Changes to a minibinder against V-type ATP synthase subunit I

The target is V-type ATP synthase subunit I from Anaerococcus, possibly a single domain of it.

Target sequence: MSVEKMYLVNLISDKENLDEFLEDVIKIGDIEPLDAFNQITNRSFNVTASAENVGITEDINQLSGFSREDDGYIEKLQELKDSLDLKDNPRSGEIVDHNRVDELYDNLKVLLDKKAELEEKSRKLETYKKNIDLLKKYDIDIEKIQNLKYFDYRYGVVTEDGRFILKNNYDNIPSLIIHLDEDVDRTSLNALSEIYAIDEATFNLNEKTNQVLENEKENTRRVSLRLDQDYSVKSKDASNQIYDEIMNDADQRSNNINAEYQSRVDNMDKIYSKYKDQVVDKVVDFLVDSDN

Starting binder sequence: HRRRMTAQELYRRILSDDDDAFFSGDDDDDDALIVIKPRSPPGADLFVRALLALAFSSGSRNDDDIVKLFSAALALLLR

This is the structural model for those sequences.
Amino acid sequence: MSVEKMYLVNLISDKENLDEFLEDVIKIGDIEPLDAFNQITNRSFNVTASAENVGITEDINQLSGFSREDDGYIEKLQELKDSLDLKDNPRSGEIVDHNRVDELYDNLKVLLDKKAELEEKSRKLETYKKNIDLLKKYDIDIEKIQNLKYFDYRYGVVTEDGRFILKNNYDNIPSLIIHLDEDVDRTSLNALSEIYAIDEATFNLNEKTNQVLENEKENTRRVSLRLDQDYSVKSKDASNQIYDEIMNDADQRSNNINAEYQSRVDNMDKIYSKYKDQVVDKVVDFLVDSDN
Amino acid sequence: HRRRMTAQELYRRILSDDDDAFFSGDDDDDDALIVIKPRSPPGADLFVRALLALAFSSGSRNDDDIVKLFSAALALLLR
Repeated sequence: MSVEKMYLVNLISDKENLDEFLEDVIKIGDIEPLDAFNQITNRSFNVTASAENVGITEDINQLSGFSREDDGYIEKLQELKDSLDLKDNPRSGEIVDHNRVDELYDNLKVLLDKKAELEEKSRKLETYKKNIDLLKKYDIDIEKIQNLKYFDYRYGVVTEDGRFILKNNYDNIPSLIIHLDEDVDRTSLNALSEIYAIDEATFNLNEKTNQVLENEKENTRRVSLRLDQDYSVKSKDASNQIYDEIMNDADQRSNNINAEYQSRVDNMDKIYSKYKDQVVDKVVDFLVDSDN
Repeated sequence: HRRRMTAQELYRRILSDDDDAFFSGDDDDDDALIVIKPRSPPGADLFVRALLALAFSSGSRNDDDIVKLFSAALALLLR
């Protein structure tokens, strides 16, 4: 770093032309302004009042600093400089008026707002990538979860306090909760595998049930067709008594079937009501896994 | 400052919120989670009843007995 030779220069202008004068001085560049009033008071001007110099002393004492209301433009310029991380450049170029400063400021604010928006979006995408990487690390298959037929799923977030609250209250929560952090609970992963098994078993049970219902529907249709055929074959004169017997038999079978169904439903409701809390606890224990 | 949420209040909030927080990552300190729950009725009632049948059957119950119980429950839910 070299040291340049510096000269002290006093530049004097009237107040009306000060702006134009300062613009010209700035265009020259390589000038460091010093406060002239501080130079007078801090240096060799020891003017002592005496009878001979009272007038001069009063004139000097009437000197004061001059300032203007900057209307916030100095703050705007400082904000622009700081936002762009610009360095001071003592070699000035073009003089820029307030309209151009306002235009630059407005344009910069738009760009800074857009930059902040993009940075926010980038941060969100990094968090999303982190969560997906955790799913991959523990081999959690999103497609299998999406294909569950008897379970709903929800992705969400929770604070550290919320995580603690949930972990201490799993018995009261009728769901499997899988926390995606660096130490995914192996019990939760085992419970997820059991949910897959229960979902498949429930689906297969429902398919077998539908097959049974369709078979009974077809058998009822076949029996009905046989009854119509027997009615037609046996002649119309005897058919009313046979029809009445068949309808009475059908009514008795229907009543017996309905009674059997009602008894099964009542027993299931009794079992559910009696063991509801125990079954919920057992399912929660099964989903949480006792390996802990 | 608001009081702390109970576990049930927090659970209901997670179920009611959009998935956007998990995928958007608005707060880096938040932990991601997945909630898996049985579907609501009519499928949830049938599922709970089928699970009860599986949970209380001895290892000797066969699938045909479970299918008959499930069919009875399904017929009642459908009328």

All structures and binding outcomes described here were computed, and none was measured.

The first variant, F22Y, ranked lower than the starting design. In the binder's second helix, Phe22 had rested against the target's Asn131, Tyr155, Gly156 and Leu180, with a backbone hydrogen bond to Asn131. With tyrosine, the binder could not be placed reliably. The site may lack room or a polar partner for the added hydroxyl. The starting design remained the current lead.

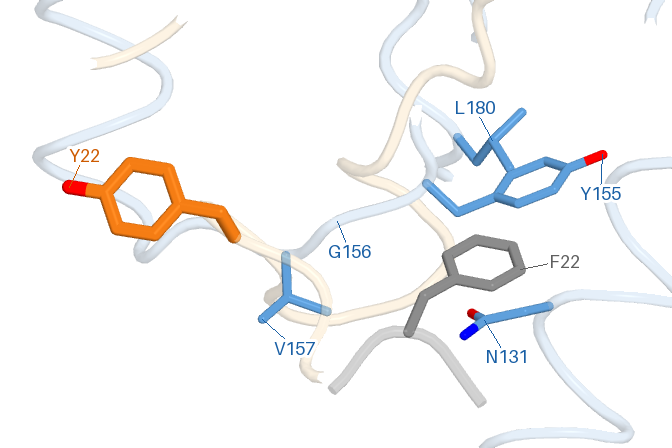
F22Y overlaid on the earlier pose, with the old side chain gray, the new one orange, and the target's Asn131, Tyr155, Gly156 and Leu180 blue. Throughout, dashed lines are the polar contacts of just the one model drawn; only those that persist from model to model count as bonds in the text.

S71A left computed binding about level and was not kept. Neither serine nor alanine at this position in the binder's fourth helix made lasting contact with the target, although the binder settled differently.

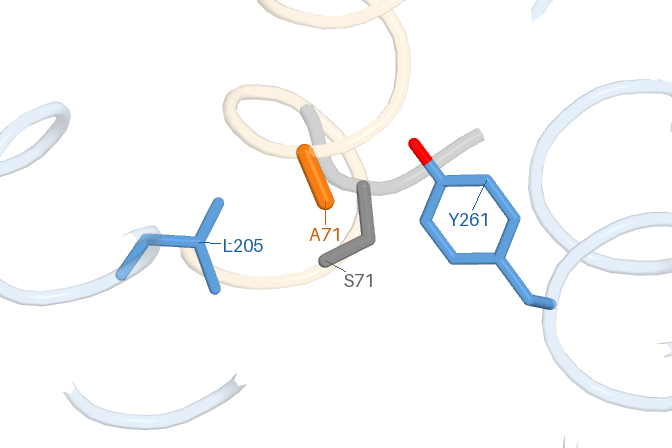
S71A with the target's Leu205 and Tyr261, the old binder overlaid on the new pose.

Q8F/S71Q/L76I ranked alongside the current lead and was set aside. In the binder's first helix, Gln8 had hydrogen-bonded to the backbone of the target's Asn172, whereas phenylalanine, unable to make that bond, only grazed Asn172 and Pro174. Binder position 71 stayed out of contact, while Ile76 reached the target's Glu194 and Ile195 in an altered pose. Gains and losses may have offset each other.

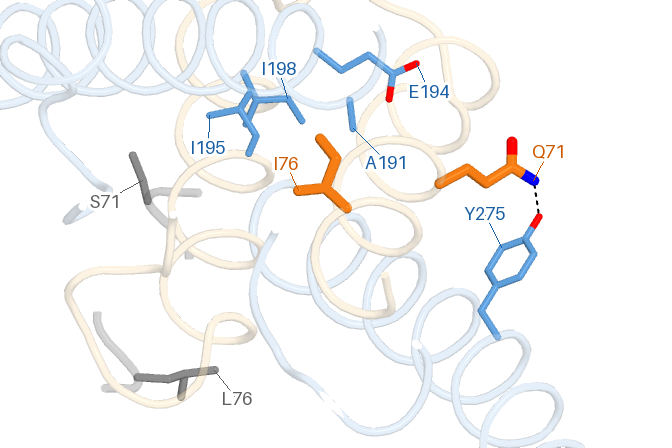
L76I and S71Q with the target's Glu194, Ile195 and Ile198, the old binder overlaid on the new pose.

By the model, F23L/F56I/V67N was about as likely to bind as the current lead, which stayed in place. Leucine preserved binder Phe23's contact with the target's Tyr128. In the binder's third helix, isoleucine gave up Phe56's contacts with target Ile271 and Tyr275, and position 67 touched nothing steadily in either form. The binder moved, and its Arg49 lost a salt bridge to target Asp269, suggesting that these third-helix contacts were dispensable.

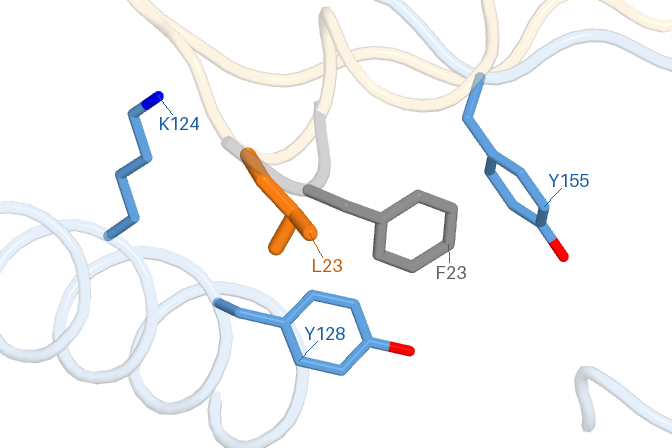
F23L with the target's Lys124, Tyr128 and Tyr155.

I66L/A72S/L76E made little difference to predicted binding and was dropped. All three positions lay in the binder's fourth helix, without persistent target contact before or after. The binder repositioned, separating its Phe47 from target Ile198 and its Arg49 from target Asp269, at no evident net cost.

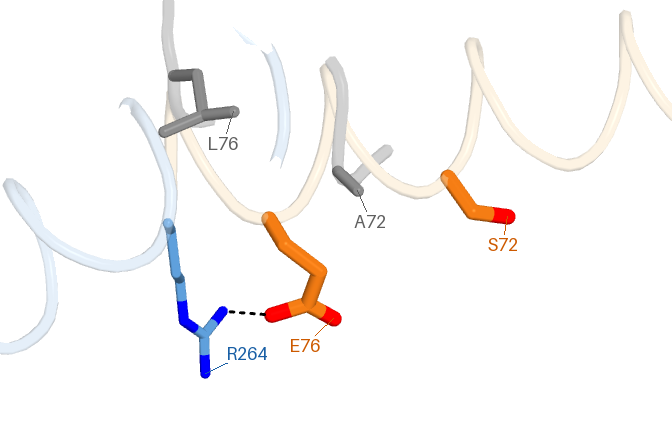
L76E and A72S with the target's Arg264, the old binder overlaid on the new pose.

I34M/L51F/K68R was predicted to impair binding and was discarded. Ile34, in the binder's strand, had paired backbones with the target's Ile178 while its side chain met Tyr155 and Leu180. Binder Leu51 had touched target Ile198, and Lys68 had no regular partner. The variant gave no dependable pose. The longer methionine or bulkier phenylalanine may have fitted poorly, but no single change could be blamed.

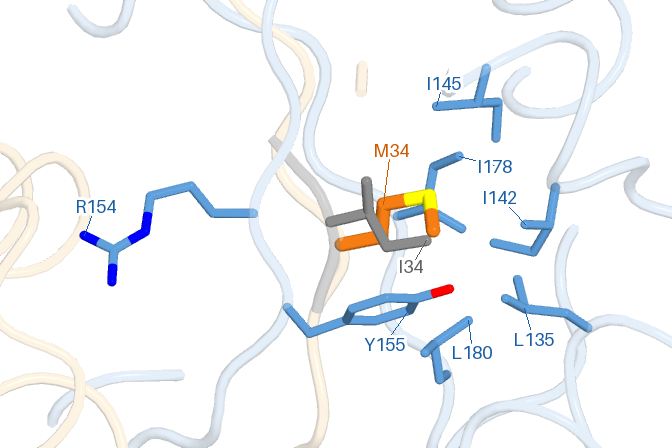
I34M with the target's Leu135, Ile145, Tyr155, Ile178 and Leu180.

With D19N/A21G/A55S, the ranking hardly moved and the current lead stood. The binder's loop residue Asp19 had brushed the target's Arg154, and Ala21, in the second helix, had brushed Val157. Both contacts vanished, probably too faint to matter, and binder position 55 stayed clear of the target.

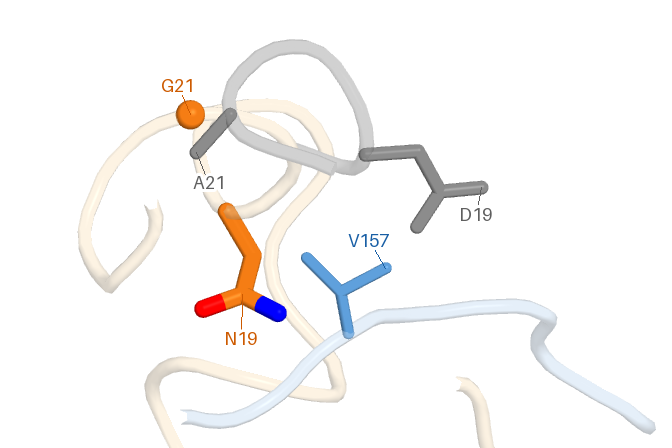
D19N and A21G with the target's Val157, the old binder overlaid on the new pose.

Computed binding went up with D20E/D31Y/L74R, which became the current lead. Asp31, in the binder's strand, had formed a salt bridge with the target's Arg163 but also sat near the like-charged Asp181. Tyrosine kept the backbone pairing with target Val158, lay against Glu160, Arg163 and Asp181, and hydrogen-bonded to Glu160. Replacing a charge conflict with a broad, neutral ring plausibly helped, especially as binder positions 20 and 74 made no sustained contact. However, the changes came together and the binder also moved, bringing its Leu46 against target Phe151 and Ile198.

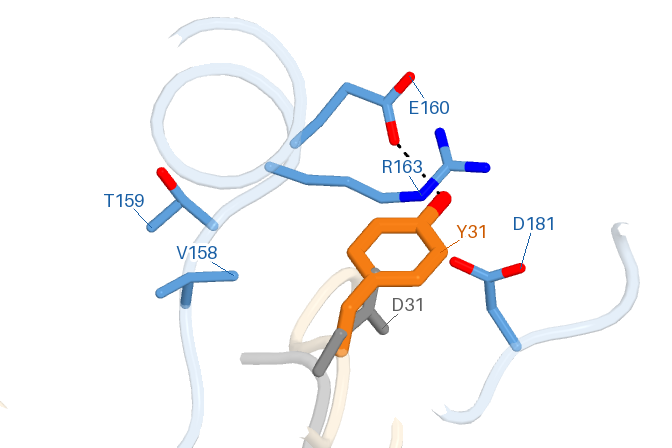
D31Y with the target's Val158, Glu160, Arg163 and Asp181.

I34L/D45R/L54A was predicted to stabilize the complex and took over as the current lead. Binder Leu34 retained the backbone pairing with the target's Ile178 and the contact with Tyr155. Its side chain left Leu180 and reached Ile140, Ile145, Tyr153 and Ile178, so leucine's branching may suit this hydrophobic pocket better, though it was not tested alone. In the binder's third helix, position 45 remained unengaged, and Ala54 touched target Asn190 and Ala191 as leucine had. Binder Tyr31 lost its hydrogen bond to target Glu160, which suggests that bond was not essential.

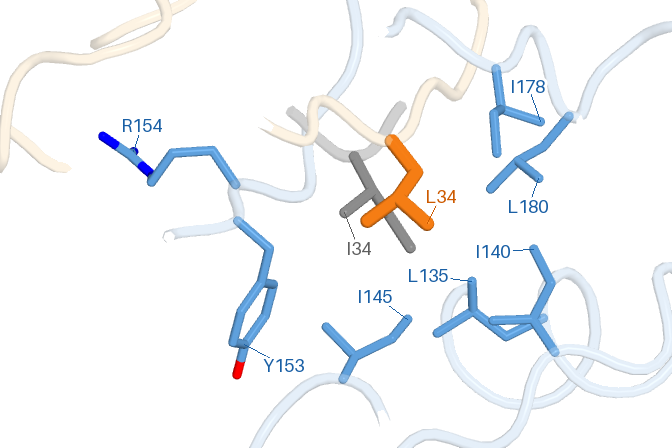
I34L with the target's Ile140, Ile145, Tyr153, Ile178 and Leu180.

I36K/L51D/L69E ranked far lower and was not adopted. The binder's strand residue Ile36 had nestled against the target's Phe151, Tyr153 and Leu192, pairing backbones with Leu176. Binder Leu51 had lightly met target Ala191 and Ile195, and Leu69 had rested on Thr187 and Ala191. No trustworthy pose emerged for the variant. Placing charges on these largely nonpolar surfaces was the likely cause, since charged groups are costly to strip of water.

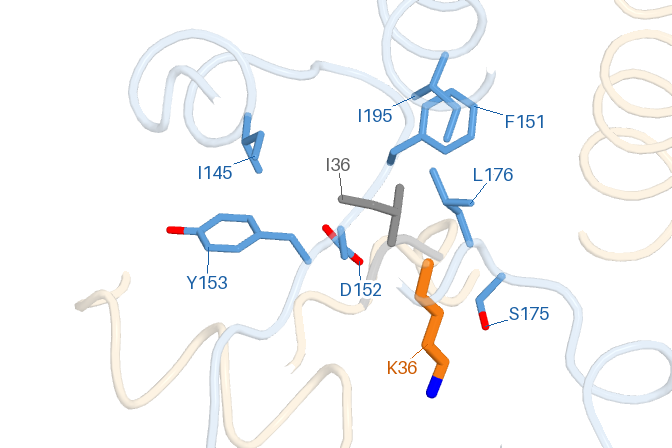
I36K with the target's Phe151, Tyr153, Leu176 and Ile195.

R39V was predicted neither to improve nor to impair binding appreciably, so arginine stayed. In the loop after the binder's strand, Arg39 had made a salt bridge with the target's Asp152 and hydrogen bonds to the backbone of Lys149 and Phe151. Valine lost these but kept the backbone pairing with Tyr150 and the contacts with Tyr150, Phe151 and Asp152. Backbone pairing and shape apparently mattered more here than charge.

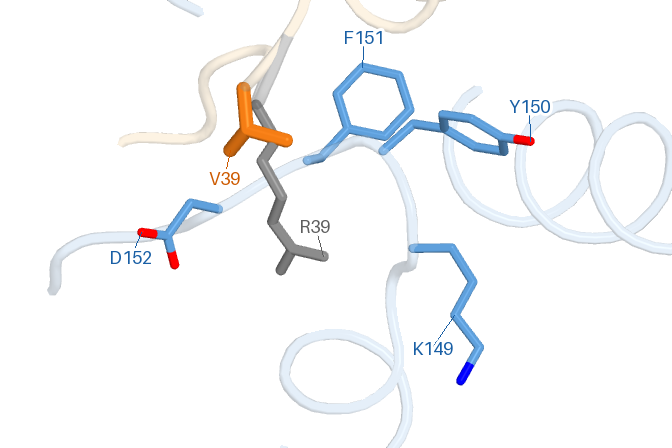
R39V with the target's Lys149, Tyr150, Phe151 and Asp152, the old binder overlaid on the new pose.

F23Y ranked about level and was not carried forward. In the current lead, binder Phe23 only skimmed the target's Val157 and Val158, and tyrosine sat more firmly against Val157. This loosely held position seemed able to accommodate a hydroxyl, unlike its neighbor Phe22.

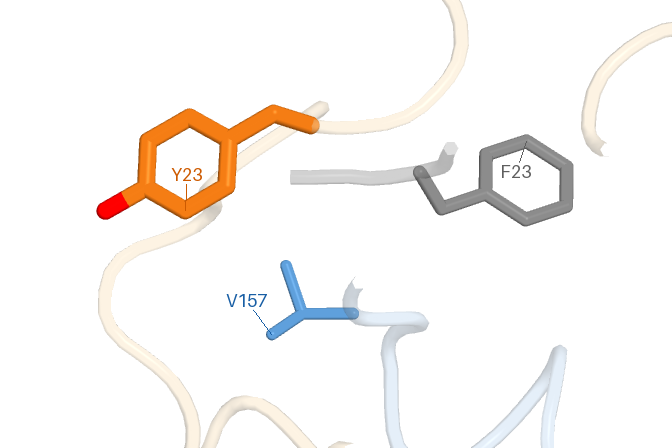
F23Y with the target's Val157, the old binder overlaid on the new pose.

A75G made the binder less likely to bind, by the model, and alanine was retained. In the binder's fourth helix, Ala75 had fitted against the target's Asn172, Ile173 and Pro174, whereas glycine managed only a faint contact with Asp171. Removing the methyl group probably cost that close fit, and glycine may also have loosened the helix.

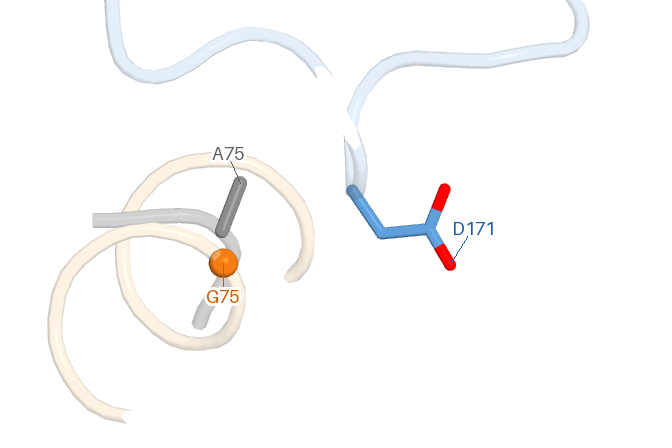
A75G with the target's Asp171, the old binder overlaid on the new pose.

M5P ranked higher and was kept. In the loop before the binder's first helix, methionine and proline alike made only glancing contact with the target's Ile165, so local contacts did not explain the gain. Proline may have stiffened the approach to the helix. Elsewhere, binder Arg13 and Phe22 regained hydrogen bonds to target Val157 and Asn131, and Phe23 returned to Tyr128, while some other contacts lapsed.

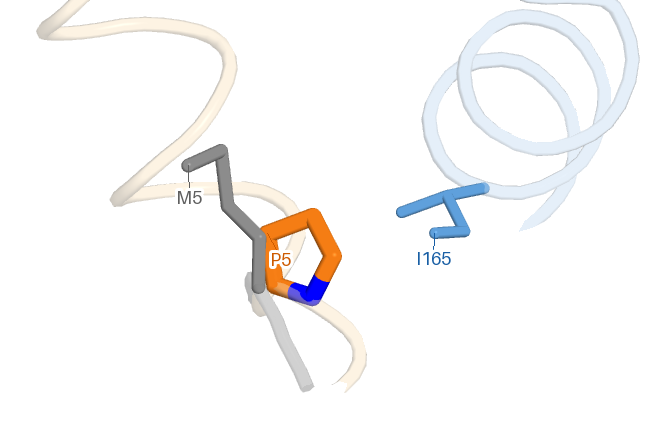
M5P with the target's Ile165, the old binder overlaid on the new pose.

The best design overall carried M5P/D20E/D31Y/I34L/D45R/L54A/L74R. It ranked far higher than the starting design, and its interface was predicted with confidence.

Final binder sequence: HRRRPTAQELYRRILSDDDEAFFSGDDDDDYALLVIKPRSPPGARLFVRALLAAAFSSGSRNDDDIVKLFSAARALLLR

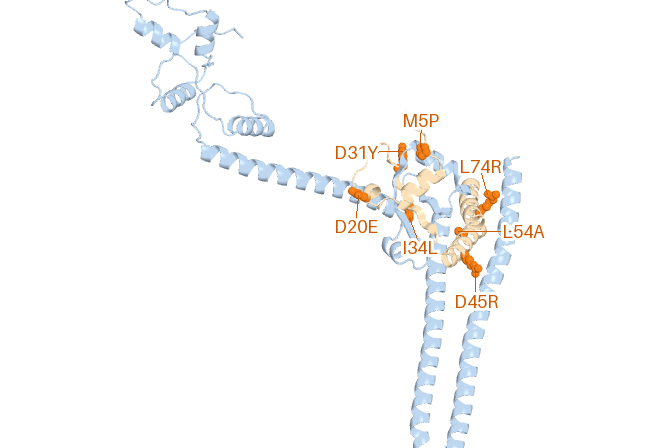
The final complex, with the target pale blue, the binder pale orange, and side chains that differ from the start as orange spheres.

For this target, the predictions favor a binder strand, residues 31 to 37, that pairs backbones with the target's 152 to 158 and 176 to 180 segments. Along it, they favor branched hydrophobic side chains at 34 and 36, and a neutral aromatic at 31 beside the target's mixed charges, although these preferences came from combined changes. Single changes supported phenylalanine at binder position 22, alanine at 75 and proline at 5, while 23 and 39 were tolerant. In the final model, binder Leu10 and Tyr11 also covered target Leu166 and Pro174, and Leu46, Phe47, Leu51 and Leu69 lined the surface formed by target Phe151, Ala191, Ile195 and Ile198, so these positions are best kept nonpolar or aromatic. The predictions argue against tyrosine at binder position 22, glycine at 75, the I34M/L51F/K68R combination and, most strongly, charges introduced together at 36, 51 and 69.